# Mutating an antibody Fv against a DUF721 domain-containing protein

The target was a DUF721 domain-containing protein from the unclassified Parcubacteria group.

Target sequence: MQGISGILKSTFNKRSVLSKQVQSGMIVEFVNELIHEYWGKKGAEQAKAKFIKNKILTIFTVNAGMSQEIKFKQNKILETVNTRFDERVLNQLKIVAGGIDKGDDIP

Starting Fv, numbered sequentially along each chain: VH: EVQLQQSGAELVKPGASVKLSCKASGYTSKFQIIHWVKQRPGRGLEWIGRIFTALGTTKYNLKFKSKATLTVDKPSSTAYMQLSSLTSEDSAVYYCARDHLTTIVEFAYWGQGTTLTVSS VL: QAVVTQESALTTSPGETVTLTCRSSTGAVTTSNYANWVQEKPRHLFTGLIGGTSDRVPGVPARFSGSLIGNKAALTITGAQTEDEAIYFCALLYNSQYVFGGGTKLTVL

Structure prediction before any mutation:
């Protein structure tokens, strides 16, 4: 059975995981706001950041054309995110054409 | 248009605390960064610190970490700087400045400044 | 602690190209210093011009450009106008902290 030290570590780890989930959600939301600011309402309909895994943010797009637009901006997007969150929270973008309609249930 | 409206001039006694405000209007985003800057005549500009409004996370100039506390009220789009244990060295004009969302310009938009006078 | 140094004053004429510089006491200025340029006009009117070395705020006139020249950050005004008479500050990032230069008073005659 866990002692008092084990209980504190378990509670801390639970809060740390929840904090990282909140931060990841905010990074996704921020990138979607950047997409809207760069490419307007049309861009927000044609591209969606969905999730982060291992500091890789996955963005789904409607077609190769929108994917190319985001690829041209990828270094600026990464720099803007990483300077704003005061640490390197993203290492790269993964851009997937043709997947935007797959919904939010993709982990 | 982006505008930053700062609170009015303050006259305070040494040892007191003061809380200065900076309200953003026009285009706003919860992902903005608000910087605070001190200007004294003949001494140029000193960066005090910044706050990331989405998370409330802060970075401080080490010279100000025990002097200044930065906070934000997200619903009102208002950033605050509290200055504690005031001395005459704290008499200055204090500015807030906001970053530009889609570039890496940190000091894009500025408030009009708040004059703080600390007199004995 | 890092010291950021700018020319104290420069004079130019309308239509001329002028370059203001921003030197770091710690060595060469690089893109990792995220150089910002800010204009101060009379009555404490501050306007951001440039950040990240060369990114211009939308709406800032195209005659303003940022770059690295040698070991310094540089603000170049191509075709200076009388309204460009102002004090120009640079700021450099060191270990998550910004340091401002002393400012350059630009006179346009």
């Amino acid at each position: 059975m866990q002692g008092i030290s084990g209980i504190l570590k378990s509670t801390f780890n639970k809060r740390s995981v929840l904090s990282k989930q909140v931060q990841s959600g905010m990074i996704v939301e921020f990138v979607n706001e950047l997409i809207h600011e760069y490419w307007g309402k049309k861009g927000a309909e044609q591209a969606k950041a969905k999730f982060i895994k291992n500091k890789i943010l996955t963005i789904f797009t409607v077609n190769a054309g929108m994917s190319q637009e985001i690829k041209f901006k990828q270094n600026k997007i990464l720099e803007t995110v990483n300077t704003r969150f005061d640490e390197r929270v993203l290492n790269q973008l993964k851009i997937v054409a043709g997947g935007i309609d797959k919904g939010d249930d993709i982990p | 248009e982006v505008q930053l409206q700062q609170s009015g001039a303050e006259l305070v006694k040494p040892g007191a605390s003061v809380k200065l405000s900076c309200k953003a209007s026009g285009y706003t985003s919860k992902f903005q960064i608000i910087h605070w800057v001190k200007q004294r005549p003949g001494r140029g500009l000193e960066w005090i610190g910044r706050i990331f409004t989405a998370l409330g996370t802060t970075k401080y100039n080490l010279k100000f970490k025990s002097k200044a506390t930065l906070t934000v009220d997200k619903p009102s789009s208002t950033a605050y700087m509290q200055l504690s244990s005031l001395t005459s060295e704290d008499s200055a004009v204090y500015y807030c400045a906001r970053d530009h969302l889609t570039t890496i310009v940190e000091f894009a938009y500025w408030g009009q400044g708040t004059t703080l006078t600390v007199s004995s | 602690q890092a010291v950021v140094t700018q020319e104290s004053a420069l004079t130019t004429s309308p239509g001329e190209t002028v370059t203001l510089t921003c030197r770091s006491s710690t060595g060469a200025v690089t893109t990792s210093n995220y150089a910002n340029w800010v204009q101060e006009k009379p009555r404490h009117l501050f306007t951001g011009l440039i950040g990240g070395t060369s990114d211009r705020v939308p709406g800032v006139p195209a005659r303003f450009s940022g770059s690295l020249i040698g070991n310094k950050a540089a603000l170049t005004i191509t075709g200076a106008q009388t309204e460009d008479e102002a004090i120009y500050f640079c700021a450099l990032l060191y270990n998550s902290q910004y340091v401002f230069g002393g400012g350059t008073k630009l006179t346009v005659l």

All structures and binding effects here were computed, and would need experiments to confirm them.

Mutant 1. Once heavy-chain Asp99→Glu was made, the binder was predicted to grip more loosely than the starting design, the first reference. Glutamate kept the salt bridge to target Arg84 and added packing, but other contacts slipped, including light-chain Tyr34's hydrogen bond to target Glu79. The extra length may have displaced its neighbours.

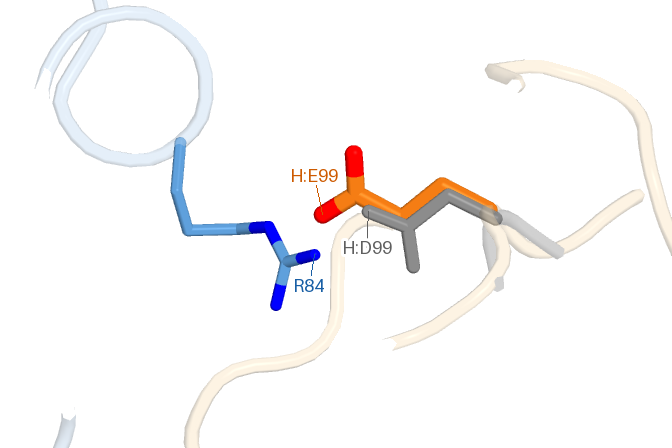
Heavy-chain Asp99→Glu beside target Arg84, with the old side chain gray, the new one orange and the target's residues blue. In every panel, a dashed line is a polar contact in that particular model; the description keeps to bonds found in a majority of the models.

Mutant 2. The predicted binding outlook for heavy-chain Lys30→Arg was neutral, so the reference stayed. Arginine preserved the positive charge and the salt bridge to target Glu29. It also rested against target Met26, while heavy-chain Phe31 lost its packing against target Glu33.

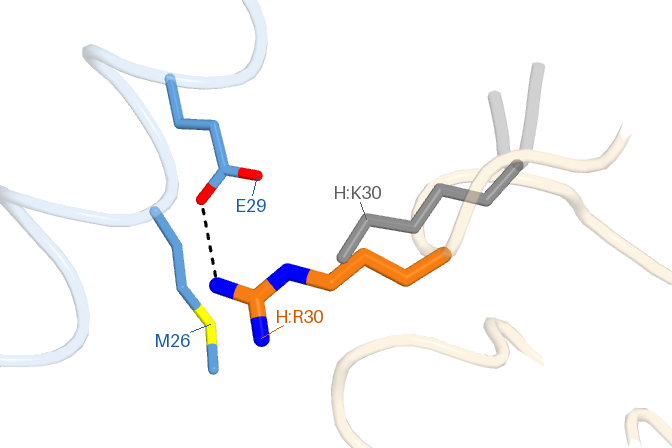
Heavy-chain Lys30→Arg with target Met26 and Glu29.

Mutant 3. With light-chain Asp55→Phe, the modelled binder appeared to bind less tightly. A salt bridge to target Lys76 gave way to simple packing. A neutral ring was probably a poorer partner for that charge, and a new salt bridge from heavy-chain Lys59 to target Asp86 did not compensate.

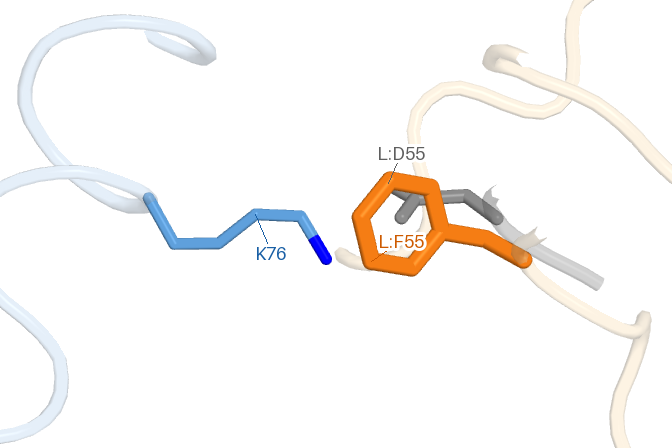
Light-chain Asp55→Phe with target Lys76.

Mutant 4. Heavy-chain Phe31→Ile/Leu55→Phe was computed to bind more weakly than the reference. Isoleucine still met target Phe30 and Glu33 but lost Met26, Glu29 and the backbone hydrogen bond to Arg84. The new phenylalanine kept target Met26 but lost Phe85. Exchanging aromatic and aliphatic shapes seemed to spoil the fit, though neither mutation could be singled out.

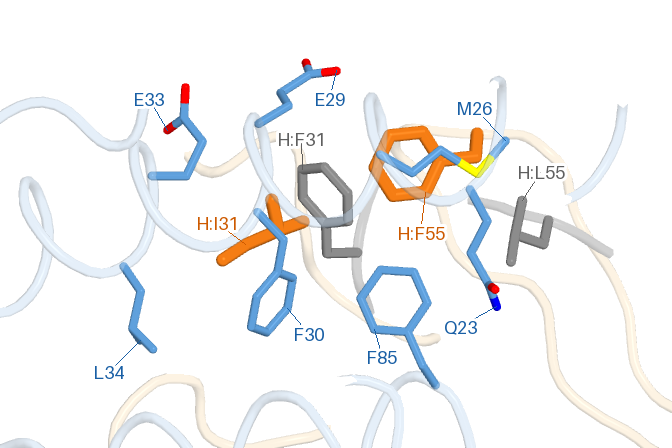
Heavy-chain Phe31→Ile/Leu55→Phe with target residues including Met26, Phe30, Glu33 and Phe85.

Mutant 5. Once heavy-chain Lys30→His was made, the predicted grip loosened. Histidine only grazed target Glu29, where lysine had formed a salt bridge. Shorter and mostly uncharged, it probably lacked the reach and charge that lysine and arginine both supplied.

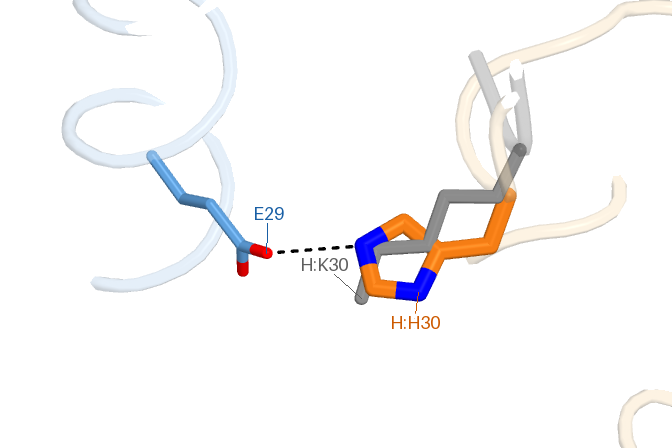
Heavy-chain Lys30→His with target Glu29.

Mutant 6. For heavy-chain Phe52→Pro, the predicted binding outlook was positive, and this mutant became the reference. Phenylalanine had lain against target Arg84 and Phe85, whereas proline made no lasting contact. However, heavy-chain Leu55 gained packing against target Ile27 and Phe30, plus a backbone hydrogen bond to Arg84. Removing the ring or stiffening CDR-H2 may have let that leucine settle into the hydrophobic patch. This apparently outweighed losses that included heavy-chain Arg50's salt bridge to target Asp86.

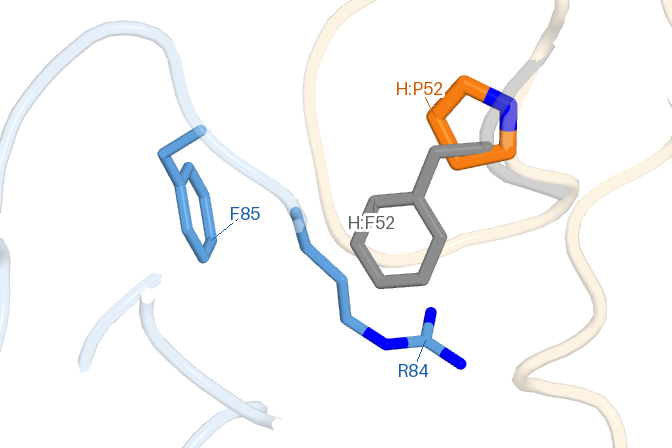
Heavy-chain Phe52→Pro with target Arg84 and Phe85.

Mutant 7. With heavy-chain Asp99→Ser/Ile104→Met, modelled binding appeared weaker than in the new reference. Serine gave up the salt bridge to target Arg84, while methionine kept target Glu79 and added Thr83. Heavy-chain Leu55 also lost its recent gains. The missing negative charge was a plausible cause, but the mutations were not tested separately.

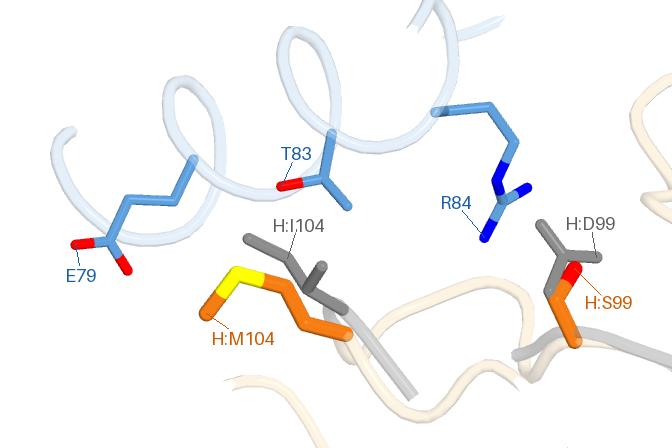
Heavy-chain Asp99→Ser/Ile104→Met with target Glu79, Thr83 and Arg84, the old binder laid onto the new pose.

Mutant 8. Heavy-chain Phe31→Tyr/Leu55→Ser was computed to bind far more weakly. Tyrosine kept much of the ring's packing and added hydrogen bonds to target Glu29 and the Met26 backbone. Serine, small and polar, lost leucine's hold on target Met26, Ile27, Phe30 and Phe85. Vacating that patch was probably costly, although tyrosine may have contributed too.

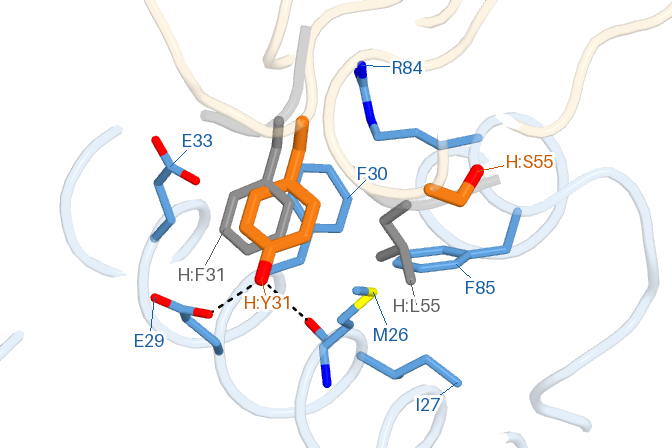
Heavy-chain Phe31→Tyr/Leu55→Ser with target residues including Met26, Ile27, Glu29, Phe30 and Phe85.

Mutant 9. Once heavy-chain Leu55→Ile was made, the binder was expected to grip far more loosely. Isoleucine retained target Met26 and Phe85 but lost Ile27, Phe30 and the backbone hydrogen bond to Arg84. Since these side chains are isomers, shape was the likely cause: isoleucine branches closer to the backbone.

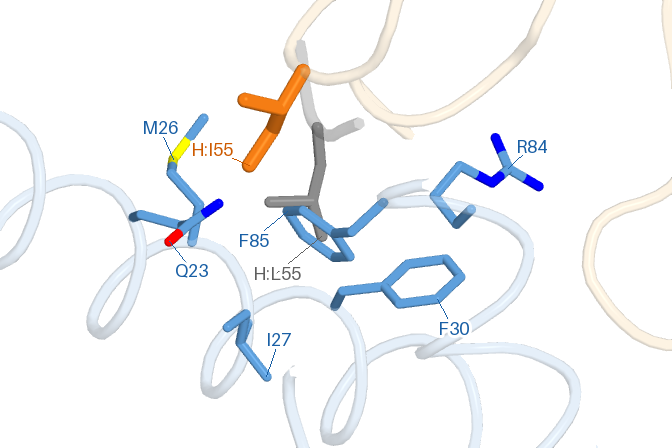
Heavy-chain Leu55→Ile with target residues including Met26, Ile27, Phe30, Arg84 and Phe85.

Mutant 10. The predicted binding outlook for heavy-chain Arg50→Gly was strongly negative. Arginine had pressed against target Arg84 and hydrogen-bonded to the backbone of Thr83 and Arg84. Glycine has no side chain to do this, and the mutant could not be placed reliably on the target.

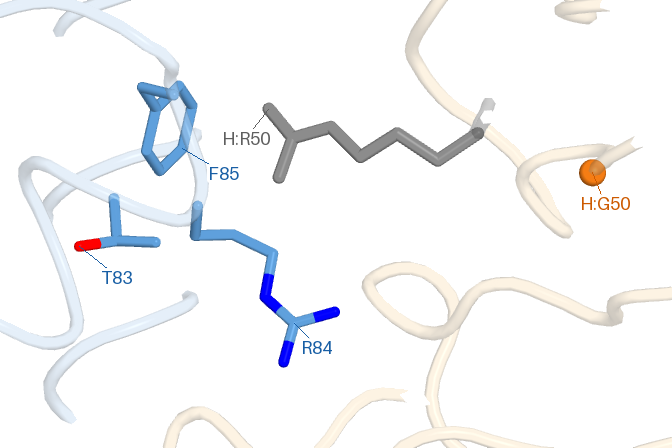
Heavy-chain Arg50→Gly with target Thr83, Arg84 and Phe85.

Mutant 11. With heavy-chain Arg50→Leu, the modelled binder appeared to bind far less tightly. Its position was again too uncertain to read contacts from. Leucine offered bulk but no side-chain donors for the target backbone, suggesting that arginine's polar tip mattered.

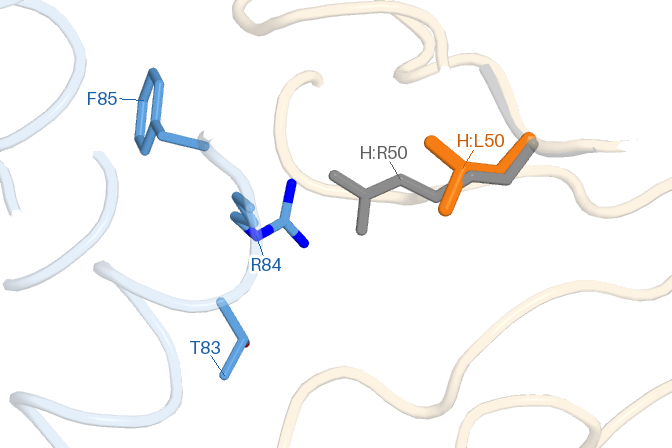
Heavy-chain Arg50→Leu laid onto the earlier design's pose, with target Thr83, Arg84 and Phe85.

Mutant 12. Heavy-chain Leu55→Phe, now on its own, was computed to bind far more weakly than the reference. Like isoleucine, the ring reached only target Met26 and Phe85. Heavy-chain Arg50 and Thr57 also lost hydrogen bonds to the target Arg84 backbone, perhaps because the extra bulk kept the loop from seating.

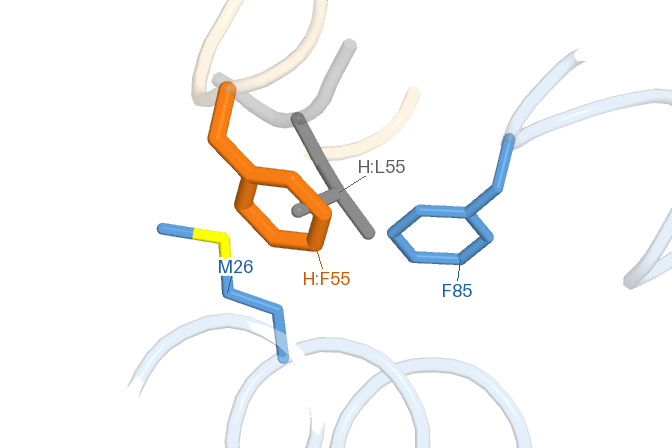
Heavy-chain Leu55→Phe with target Met26 and Phe85, the old binder laid onto the new pose.

Mutant 13. Once heavy-chain Phe31→Met was made, the predicted grip was far looser. Phenylalanine had spanned target Met26, Glu29, Phe30 and Glu33, while methionine yielded no trustworthy arrangement of the complex. A flexible chain probably could not replace a broad, flat ring against this helix.

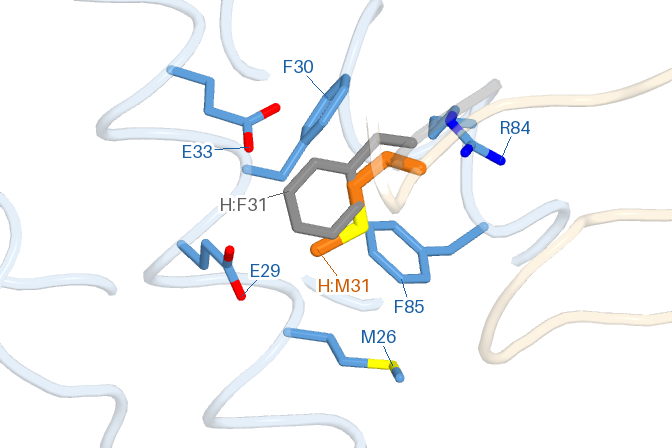
Heavy-chain Phe31→Met with target residues including Met26, Glu29, Phe30 and Glu33.

Mutant 14. Heavy-chain Ile104→Leu had a favorable predicted binding outlook and joined Pro52 in the reference. Leucine kept the packing against target Glu79 and also reached Lys76. Moving the branch outward may have suited the carbon stretches of these charged side chains.

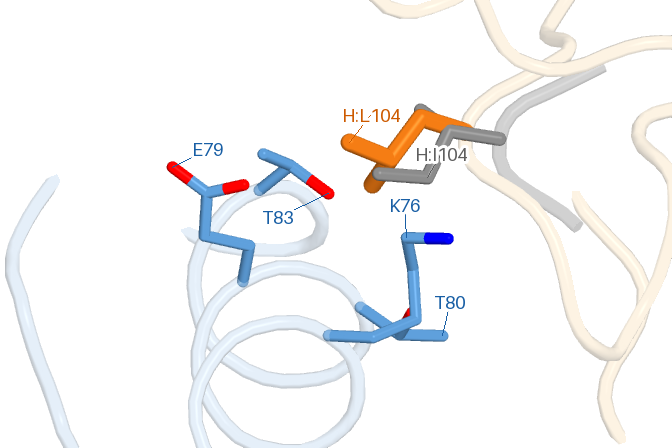
Heavy-chain Ile104→Leu with target Lys76, Glu79, Thr80 and Thr83.

Mutant 15. With heavy-chain Arg50→Phe/Thr103→Ile, modelled binding appeared far weaker. No dependable pose emerged. Threonine had only brushed target Thr80, whereas arginine had bonded to the target backbone as phenylalanine's ring cannot. The earlier replacements made position 50 the likelier cause, without ruling out position 103.

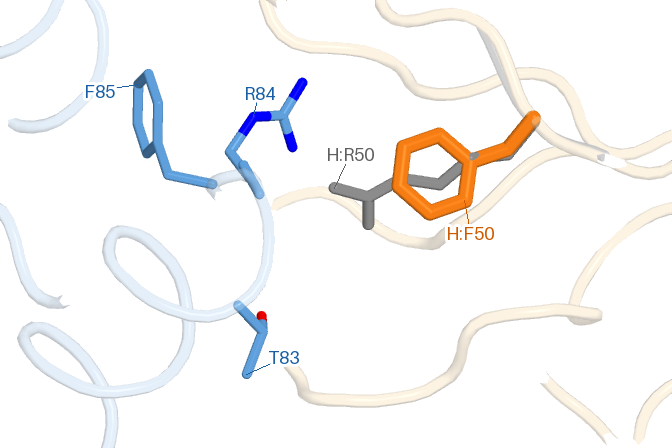
Heavy-chain Arg50→Phe laid onto the earlier design's pose, with target Thr83, Arg84 and Phe85.

Mutant 16. Heavy-chain Thr103→Arg/light-chain Asp55→Ser was computed to bind far more weakly. The new arginine found no stable partner on the target, and serine lost the salt bridge to target Lys76. Heavy-chain Arg50 and Leu55 also shed contacts around target Thr83 and Arg84. Either mutation could have contributed.

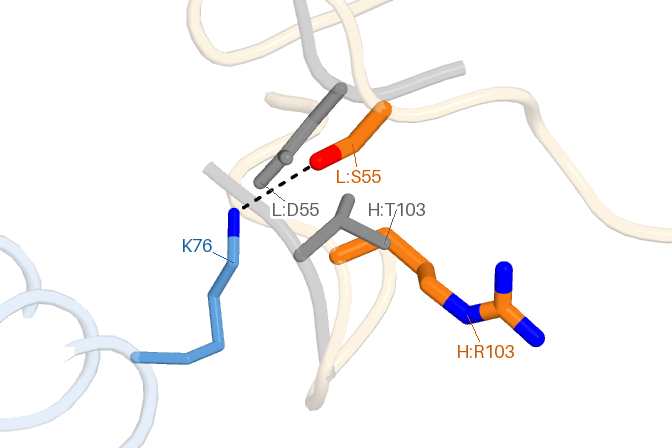
Heavy-chain Thr103→Arg/light-chain Asp55→Ser with target Lys76.

Mutant 17. Once heavy-chain Glu106→Ser/light-chain Leu93→Lys was made, the binder was predicted to grip more tightly and became the reference. Serine dropped glutamate's glancing contact with target Thr83. Lysine formed a salt bridge to target Asp86, where leucine had made no consistent contact. Heavy-chain Arg50 also paired with that aspartate again, as heavy-chain Lys59 let go. Better charge matching was a plausible explanation, but the credit belonged to the pair.

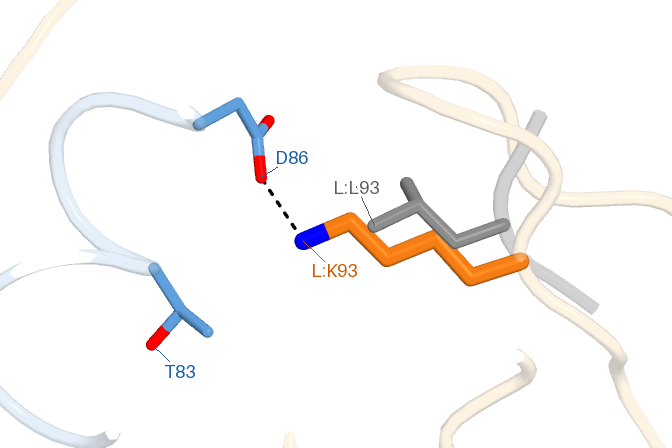
Light-chain Leu93→Lys with target Thr83 and Asp86.

The best design combined heavy-chain Phe52→Pro/Ile104→Leu/Glu106→Ser with light-chain Leu93→Lys. It was predicted to bind far better than the start, with a confidently modelled interface.

Final sequence: VH: EVQLQQSGAELVKPGASVKLSCKASGYTSKFQIIHWVKQRPGRGLEWIGRIPTALGTTKYNLKFKSKATLTVDKPSSTAYMQLSSLTSEDSAVYYCARDHLTTLVSFAYWGQGTTLTVSS VL: QAVVTQESALTTSPGETVTLTCRSSTGAVTTSNYANWVQEKPRHLFTGLIGGTSDRVPGVPARFSGSLIGNKAALTITGAQTEDEAIYFCALKYNSQYVFGGGTKLTVL

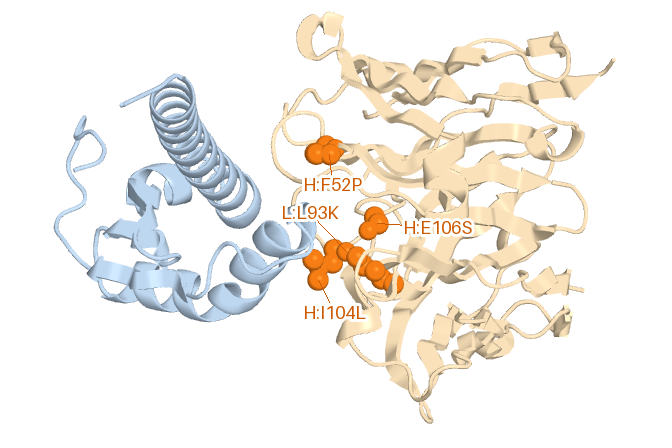
The final complex, with the target pale blue, the binder pale orange and side chains that differ from the start as orange spheres.

On this target, the predictions favored closely fitted hydrophobic side chains: a phenylalanine ring at heavy-chain 31 against the helix bearing target Met26 and Phe30, and leucine at heavy-chain 55 reaching those residues along with Ile27 and Phe85. Proline at heavy-chain 52 seemed to help indirectly, and leucine was preferred to isoleucine at heavy-chain 104, beside target Glu79.

Around that core, they favored complementary polar groups. Heavy-chain Arg50 held the target backbone at Thr83 and Arg84, a short aspartate at heavy-chain 99 paired with target Arg84, and lysine or arginine at heavy-chain 30 met target Glu29. Light-chain Asp55 and Lys93 paired with target Lys76 and Asp86, respectively.

The predictions argued against replacing heavy-chain Phe31, Arg50 or Leu55, and against removing the charged partners of target Glu29, Lys76 and Arg84. Even conservative swaps at heavy-chain 55 and 99 were predicted to weaken binding, so length and branching deserved as much care as charge and hydrophobicity.